Side-chain edits at a nanobody interface with a bacterial sorting domain

The target was a secretion system C-terminal sorting domain-containing protein from a Marinimicrobia bacterium: MNLKVLELFWGHYTLIPRGSGKPLAINELNSIPTSYSLNQNYPNPFNPETRIHYDLPEGGHVSLVVYDLLGRELIKLVNQYNSPGRYNILWNGNDALGNPVSSGVYIYQMKSGSFSQTKKMIISR

The starting binder was a nanobody of 114 residues: QVQLVESGGGLVQAEGSLRLSCLVSGDMSDAISMGWYRQAPGKQREFVARIAIFGGIDYADSVRGRFTISKDNSKKTLYLQMGSLQPEDTAVYYCRLKSADDYWGQGTQVTVSS

The site combined target strands carrying Tyr67, Ile107, Gln109, Lys111 and Ser116 through Lys120 with a loop from Leu69 through Glu73. In the binder's first recognition loop, CDR1, Asp30 paired with target Lys111, and Ile32 lay against target Tyr67 and Gln109. CDR2 covered target Leu70 and Ile107, while CDR3 reached target Tyr67, Glu73 and Lys111. Residues were numbered sequentially along each chain, without an antibody numbering scheme. All structures and binding effects came from computation, and none was measured. Each trial edited the best binder so far, called the working design.

In trial 1, a variant changing Asp30 to Asn and Ser33 to Met was compared with the starting design, and its predicted binding was far worse. Asp30 had formed a salt bridge with target Lys111, whereas Ser33 had only grazed target Gly71. The variant could not be placed reliably on the target, and the effects of the two edits could not be separated.

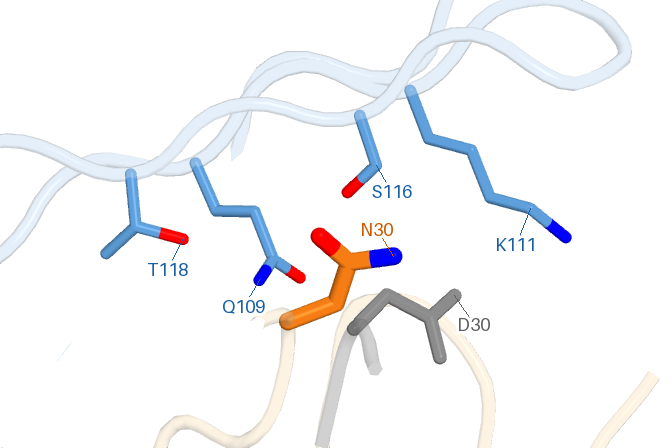
Asp30 to Asn, with the old side chain gray, the new one orange, and target Gln109, Lys111, Ser116 and Thr118 blue. Dashes in these pictures mark polar contacts in a single prediction; the description keeps to bonds found in a majority of the models.

In trial 2, the Asp30 to Tyr variant was predicted to lose much of its affinity. No dependable bound structure emerged. Asp30 had sat close enough for its backbone to hydrogen-bond to target Gln109, so an aromatic ring may have been too bulky there.

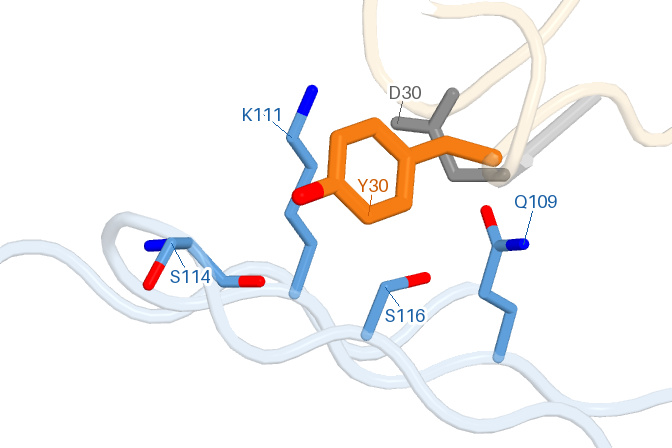
Asp30 to Tyr, overlaid on the earlier pose, with target Gln109, Lys111, Ser114 and Ser116.

With Ala52 to His in trial 3, modelled recognition of the target was far poorer. The alanine methyl group had rested on target Leu70. The variant's position was uncertain, but a larger, polar ring probably did not fit against that leucine.

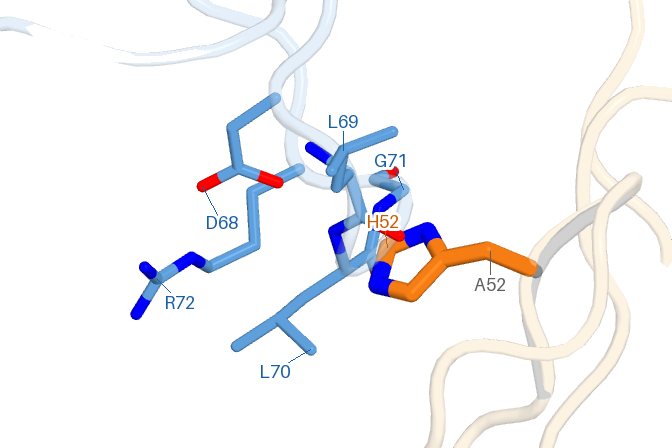
Ala52 to His, overlaid on the earlier pose, with target Asp68 through Arg72.

Following Ile57 to Pro in trial 4, predicted affinity fell sharply. Ile57 had hardly touched target Leu70, so its contacts did not explain the loss, and the variant gave no reliable complex. Proline may have distorted the backbone of CDR2.

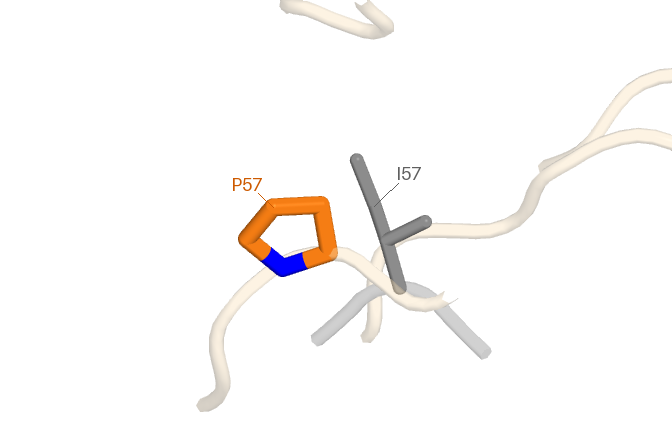
Ile57 to Pro, with no target residue near enough to be drawn.

When Ile32 to Pro and Ser33 to Gln were applied in trial 5, binding was expected to strengthen greatly. Pro32 kept the packing against target Tyr67 and Gln109, perhaps while stiffening CDR1. Gln33, longer than serine, lay against target Gly71 and hydrogen-bonded to the backbone of target Leu70 and Gly71. A glutamine amide suits such a loop because it can reach exposed peptide groups.

Other binder residues adjusted. Asp30 lost its salt bridge but gained packing on target Gln117 and hydrogen bonds with target Thr118, while Arg50 released target Leu70 and Gly71. Neither edit could be credited alone, and both entered the working design.

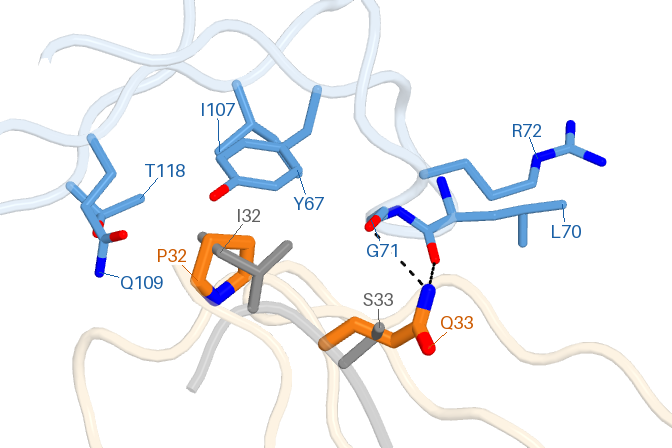
Ile32 to Pro and Ser33 to Gln, with target Tyr67, Leu70, Gly71, Gln109 and Thr118.

The predicted consequence of Ser99 to Phe, in trial 6, was greatly weakened binding. The serine hydroxyl had hydrogen-bonded to target Gln109 and Lys111. Phenylalanine kept the backbone bond to target Tyr67 but merely packed against those polar side chains, apparently a poor exchange. Binder Phe54 also lost contact with target Lys119.

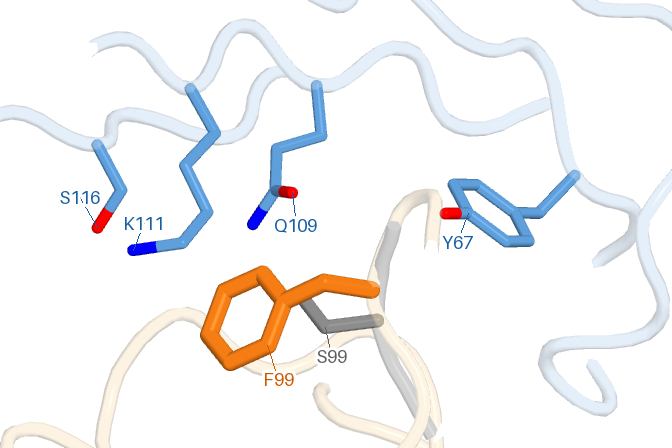
Ser99 to Phe, with target Tyr67, Gln109, Lys111 and Ser116.

Trial 7 set Lys98 to His against the working design, and computed binding was far worse. Lysine had stretched along target Tyr67 to form a salt bridge with target Glu73. No trustworthy complex was obtained, but histidine, shorter and mostly uncharged, was unlikely to perform both tasks.

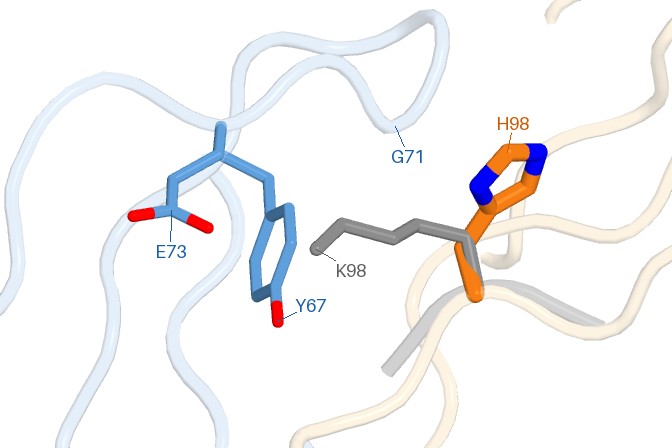
Lys98 to His, overlaid on the earlier pose, with target Tyr67, Gly71 and Glu73.

The Gly56 to Lys variant of trial 8 lost a great deal of predicted affinity. Glycine had just brushed target Leu69 and Leu70, and the variant found no settled placement. A long, charged side chain was presumably a poor neighbor for these leucines.

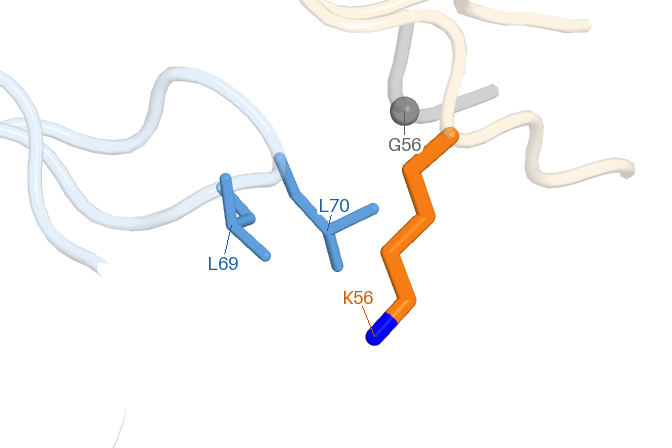
Gly56 to Lys, with target Leu69 and Leu70.

With Lys98 to Arg and Ser99 to Tyr in trial 9, predicted recognition was much poorer than in the working design. Arginine retained the charge that had paired with target Glu73, though in a different shape, and tyrosine put a ring where serine had bonded to target Gln109 and Lys111. The new contacts could not be established. The ring was suspect after trial 6, but arginine's share remained unknown.

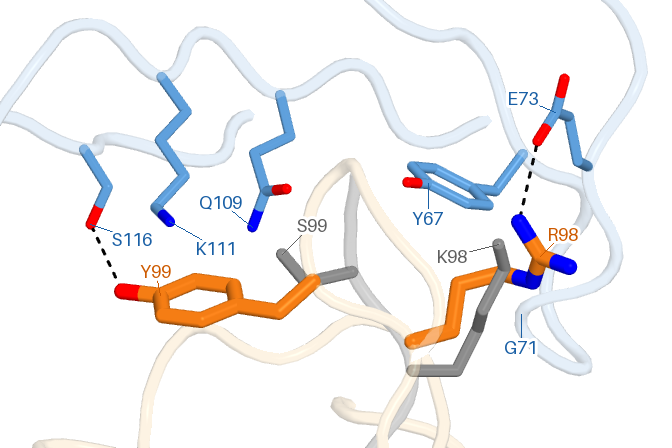
Lys98 to Arg and Ser99 to Tyr, with target Tyr67, Glu73, Gln109 and Lys111.

Following Asp30 to Thr in trial 10, computed affinity increased. Threonine preserved the hydrogen bonds from its backbone to target Gln109 and Thr118. It gave up aspartate's side-chain contacts with target Gln117 and Thr118, but stayed against target Ser116 and added a hydrogen bond to it. With the original salt bridge already gone, a small neutral hydroxyl group seemed to suit this strand better than a carboxylate. Thr30 was carried forward.

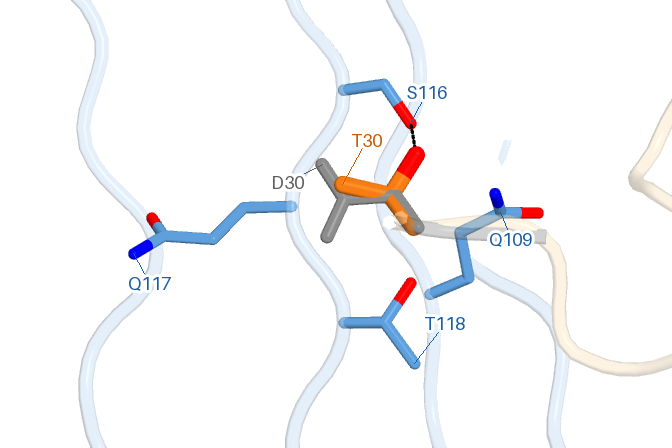
Asp30 to Thr, with target Gln109, Ser116, Gln117 and Thr118.

When Gly56 to Ala was applied in trial 11, the hold on the target was expected to strengthen. The added methyl group packed against target Leu69, which glycine had scarcely reached. Taken with the lysine result, this suggested room for a small nonpolar group. Ala56 joined the working design.

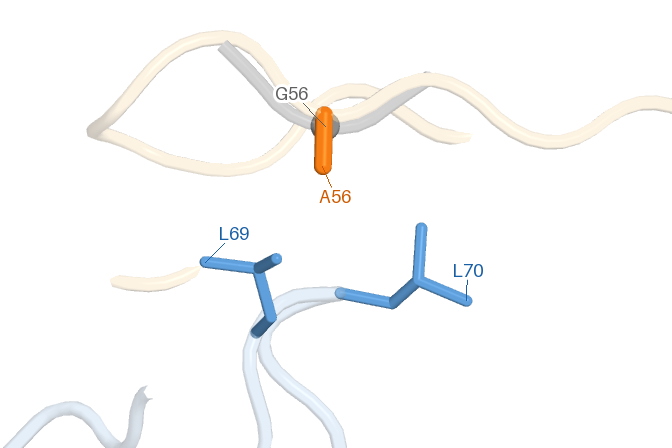
Gly56 to Ala, with target Leu69 and Leu70.

The computed consequence of Phe54 to Asp, in trial 12, was much weaker binding. The ring had lain against target Ile107, Lys119 and Lys120. Although an acid might have attracted the lysines, no convincing complex formed in the model. This patch probably favored nonpolar packing on the isoleucine and the hydrocarbon stems of the lysines.

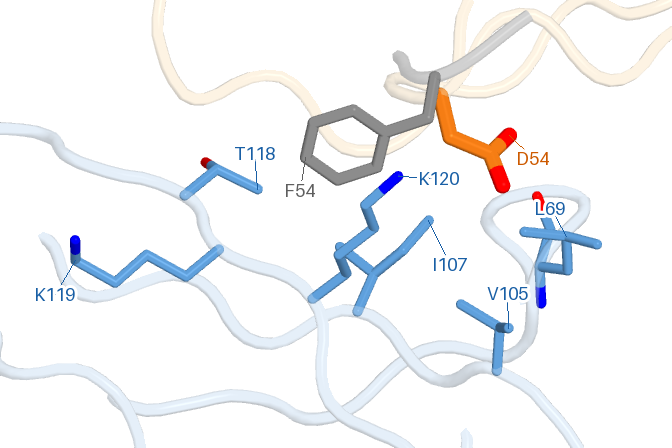
Phe54 to Asp, overlaid on the earlier pose, with target Val105, Ile107, Lys119 and Lys120.

Trial 13 compared Arg50 to Pro with the working design, and predicted binding was worse. Arginine had packed against target Arg72 despite their like charges, whereas proline made no lasting contact. Binder Gln33 lost its bond to target Gly71, and binder Ala56 and Asp58 left target Leu69 and Leu70, respectively. Any relief from repulsion seemed outweighed by a looser grip on the loop.

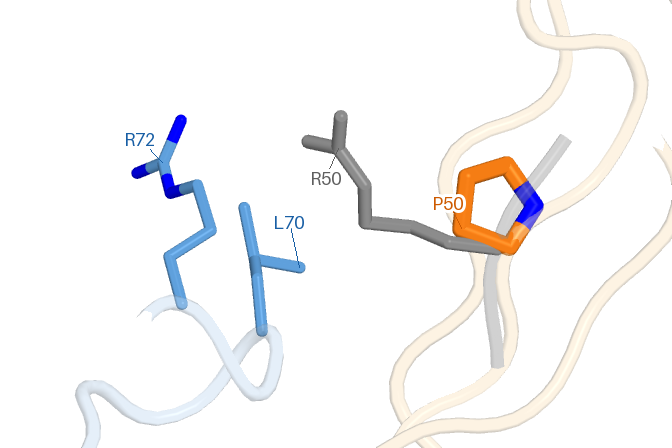
Arg50 to Pro, with target Leu70 and Arg72.

In trial 14, the variant combining Thr30 to His with Ala100 to Asn suffered a large loss of predicted affinity. Histidine traded contact with target Ser116 for packing on target Gln117 and Thr118. Asparagine kept alanine's backbone bonds to target Tyr67 and Gln109 and added contacts extending to target Ser63, Val65 and Lys111. However, the binder shifted, and its Arg50 and Asp58 came away from the target loop. The added contacts may have cost the overall fit, though neither edit was isolated.

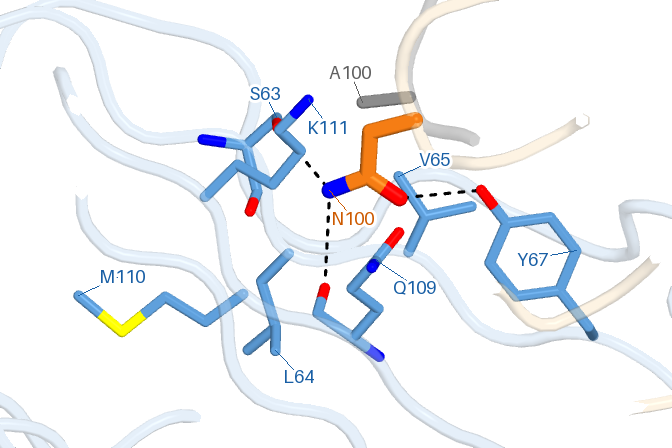
Ala100 to Asn, with target Ser63, Val65, Tyr67, Gln109 and Lys111.

With Ala31 to Glu in trial 15, modelled recognition was far poorer. Alanine had only skimmed target Gln109. Glutamate formed a salt bridge with target Lys111, to which binder Ser99 also gained a hydrogen bond. Yet binder Arg50, Phe54 and Ala56 lost their packing on target Arg72, Lys119 and Leu69, respectively, and the new charge pair apparently could not compensate.

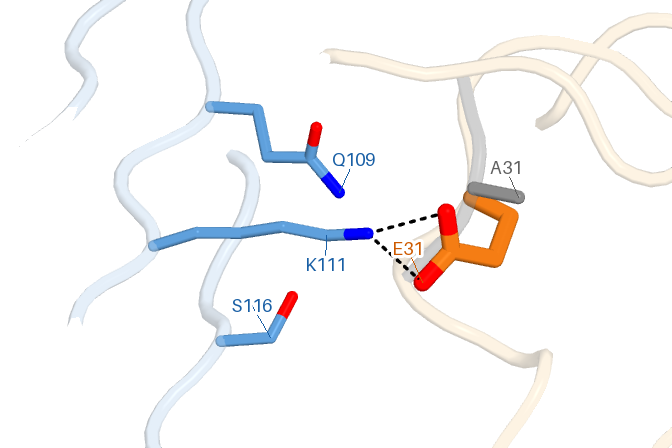
Ala31 to Glu, with target Gln109, Lys111 and Ser116.

Following Pro32 to Val in trial 16, expected affinity decreased steeply. Valine stayed on target Tyr67 but touched target Gly71 in place of Gln109. The binder moved, bringing its Val24 against target Trp10 and its Met28 against target Phe9 and Trp10, while its Thr30 lost target Ser116 and Thr118. This suggested that proline had helped keep CDR1 aligned with the strands.

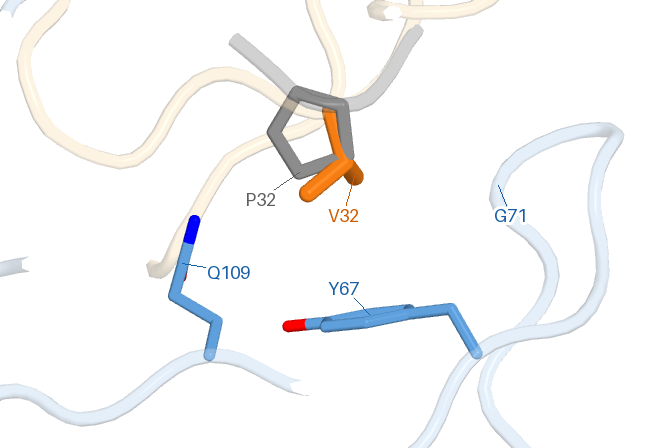
Pro32 to Val, with the old binder overlaid on the new pose, beside target Tyr67, Gly71 and Gln109.

When Asp58 to Val was applied in trial 17, binding was expected to weaken markedly. Aspartate had packed against target Leu70, but valine, although more hydrophobic, barely reached it. Binder Ser99 gained a bond to target Lys111, while binder Arg50, Phe54 and Ala56 lost the same packing as in trial 15. Aspartate may therefore have helped position CDR2.

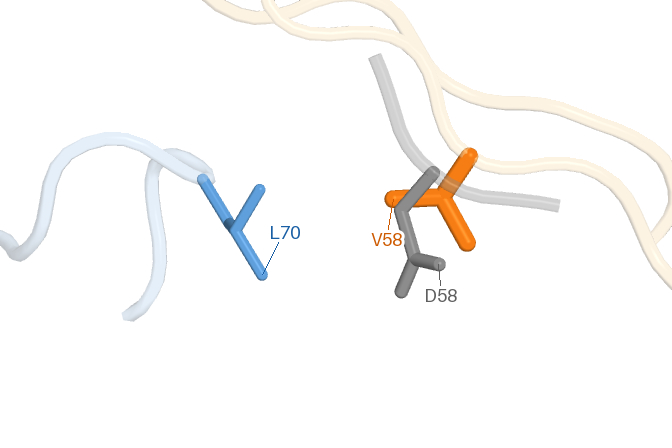
Asp58 to Val, with target Leu70.

The predicted consequence of Pro32 to Gly, in trial 18, was severely weakened binding. The edit removed the ring that had rested on target Tyr67 and Gln109, and the bound arrangement became uncertain. Both lost packing and a more flexible loop were plausible causes.

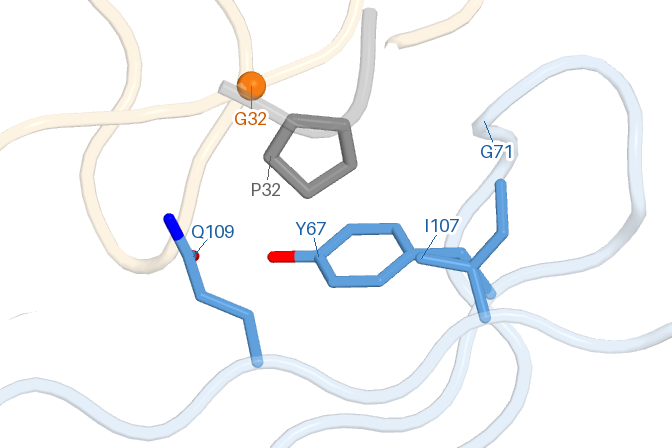
Pro32 to Gly, overlaid on the earlier pose, with target Tyr67, Gly71, Ile107 and Gln109.

Trial 19 weighed Arg50 to Gly together with Ser99 to Asn against the working design, and computed binding was far worse. Glycine lost the contact with target Arg72. Asparagine kept the backbone bond to target Tyr67 but not serine's bond to target Gln109. The binder shifted, its Gln33 no longer bonding to target Gly71 and its Asp58 leaving target Leu70. Either edit could have been responsible.

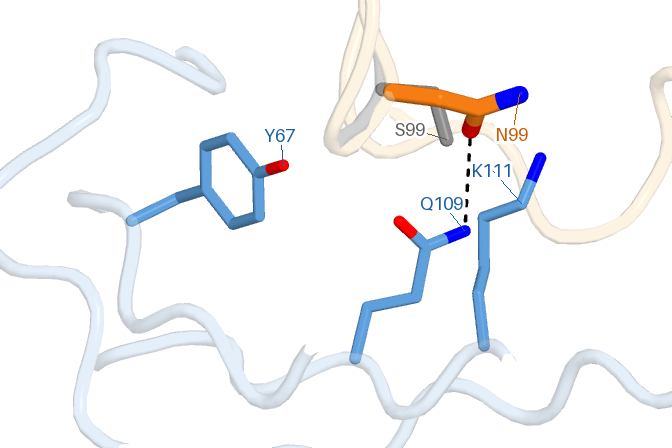
Ser99 to Asn, with target Tyr67, Gln109 and Lys111.

The best design thus carried Asp30 to Thr, Ile32 to Pro, Ser33 to Gln and Gly56 to Ala. It was predicted to bind far better than the starting nanobody, and its interface was modelled with confidence.

Its sequence was: QVQLVESGGGLVQAEGSLRLSCLVSGDMSTAPQMGWYRQAPGKQREFVARIAIFGAIDYADSVRGRFTISKDNSKKTLYLQMGSLQPEDTAVYYCRLKSADDYWGQGTQVTVSS

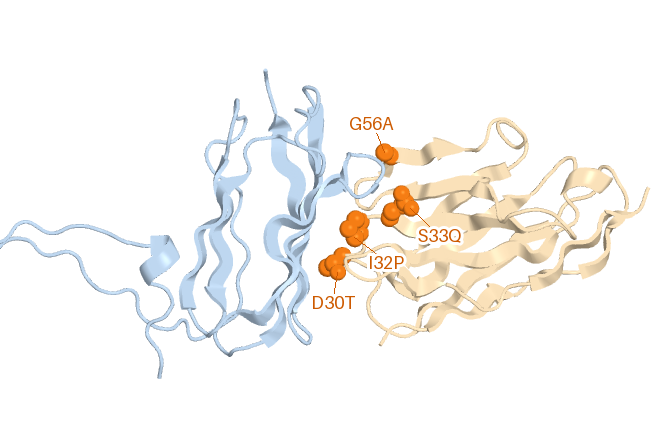
The final complex, with the target pale blue, the binder pale orange, and side chains that differ from the start as orange spheres.

Along the target's polar strand surface, the predictions favored compact binder residues. Thr30 hydrogen-bonded to target Gln109, Ser116 and Thr118, while Pro32 packed against target Tyr67 and Gln109, to which Ser99 and Ala100 hydrogen-bonded. The patch around target Ile107 was met by nonpolar side chains, binder Ile53 and Phe54. At the target loop, the favored binder offered Gln33 to the backbone, small Ala52 and Ala56 to the leucines, and a long, positive Lys98 to target Glu73, with its Arg50 and Asp58 retained.

The predictions argued against aromatic rings at binder positions 30, 52 and 99, long charged side chains at 31 and 56, an acid at 54, proline at 50 or 57, histidine at 98, and valine or glycine in place of Pro32. They also disfavored new salt bridges or hydrogen bonds that came with a loss of CDR2 packing on the target's leucines.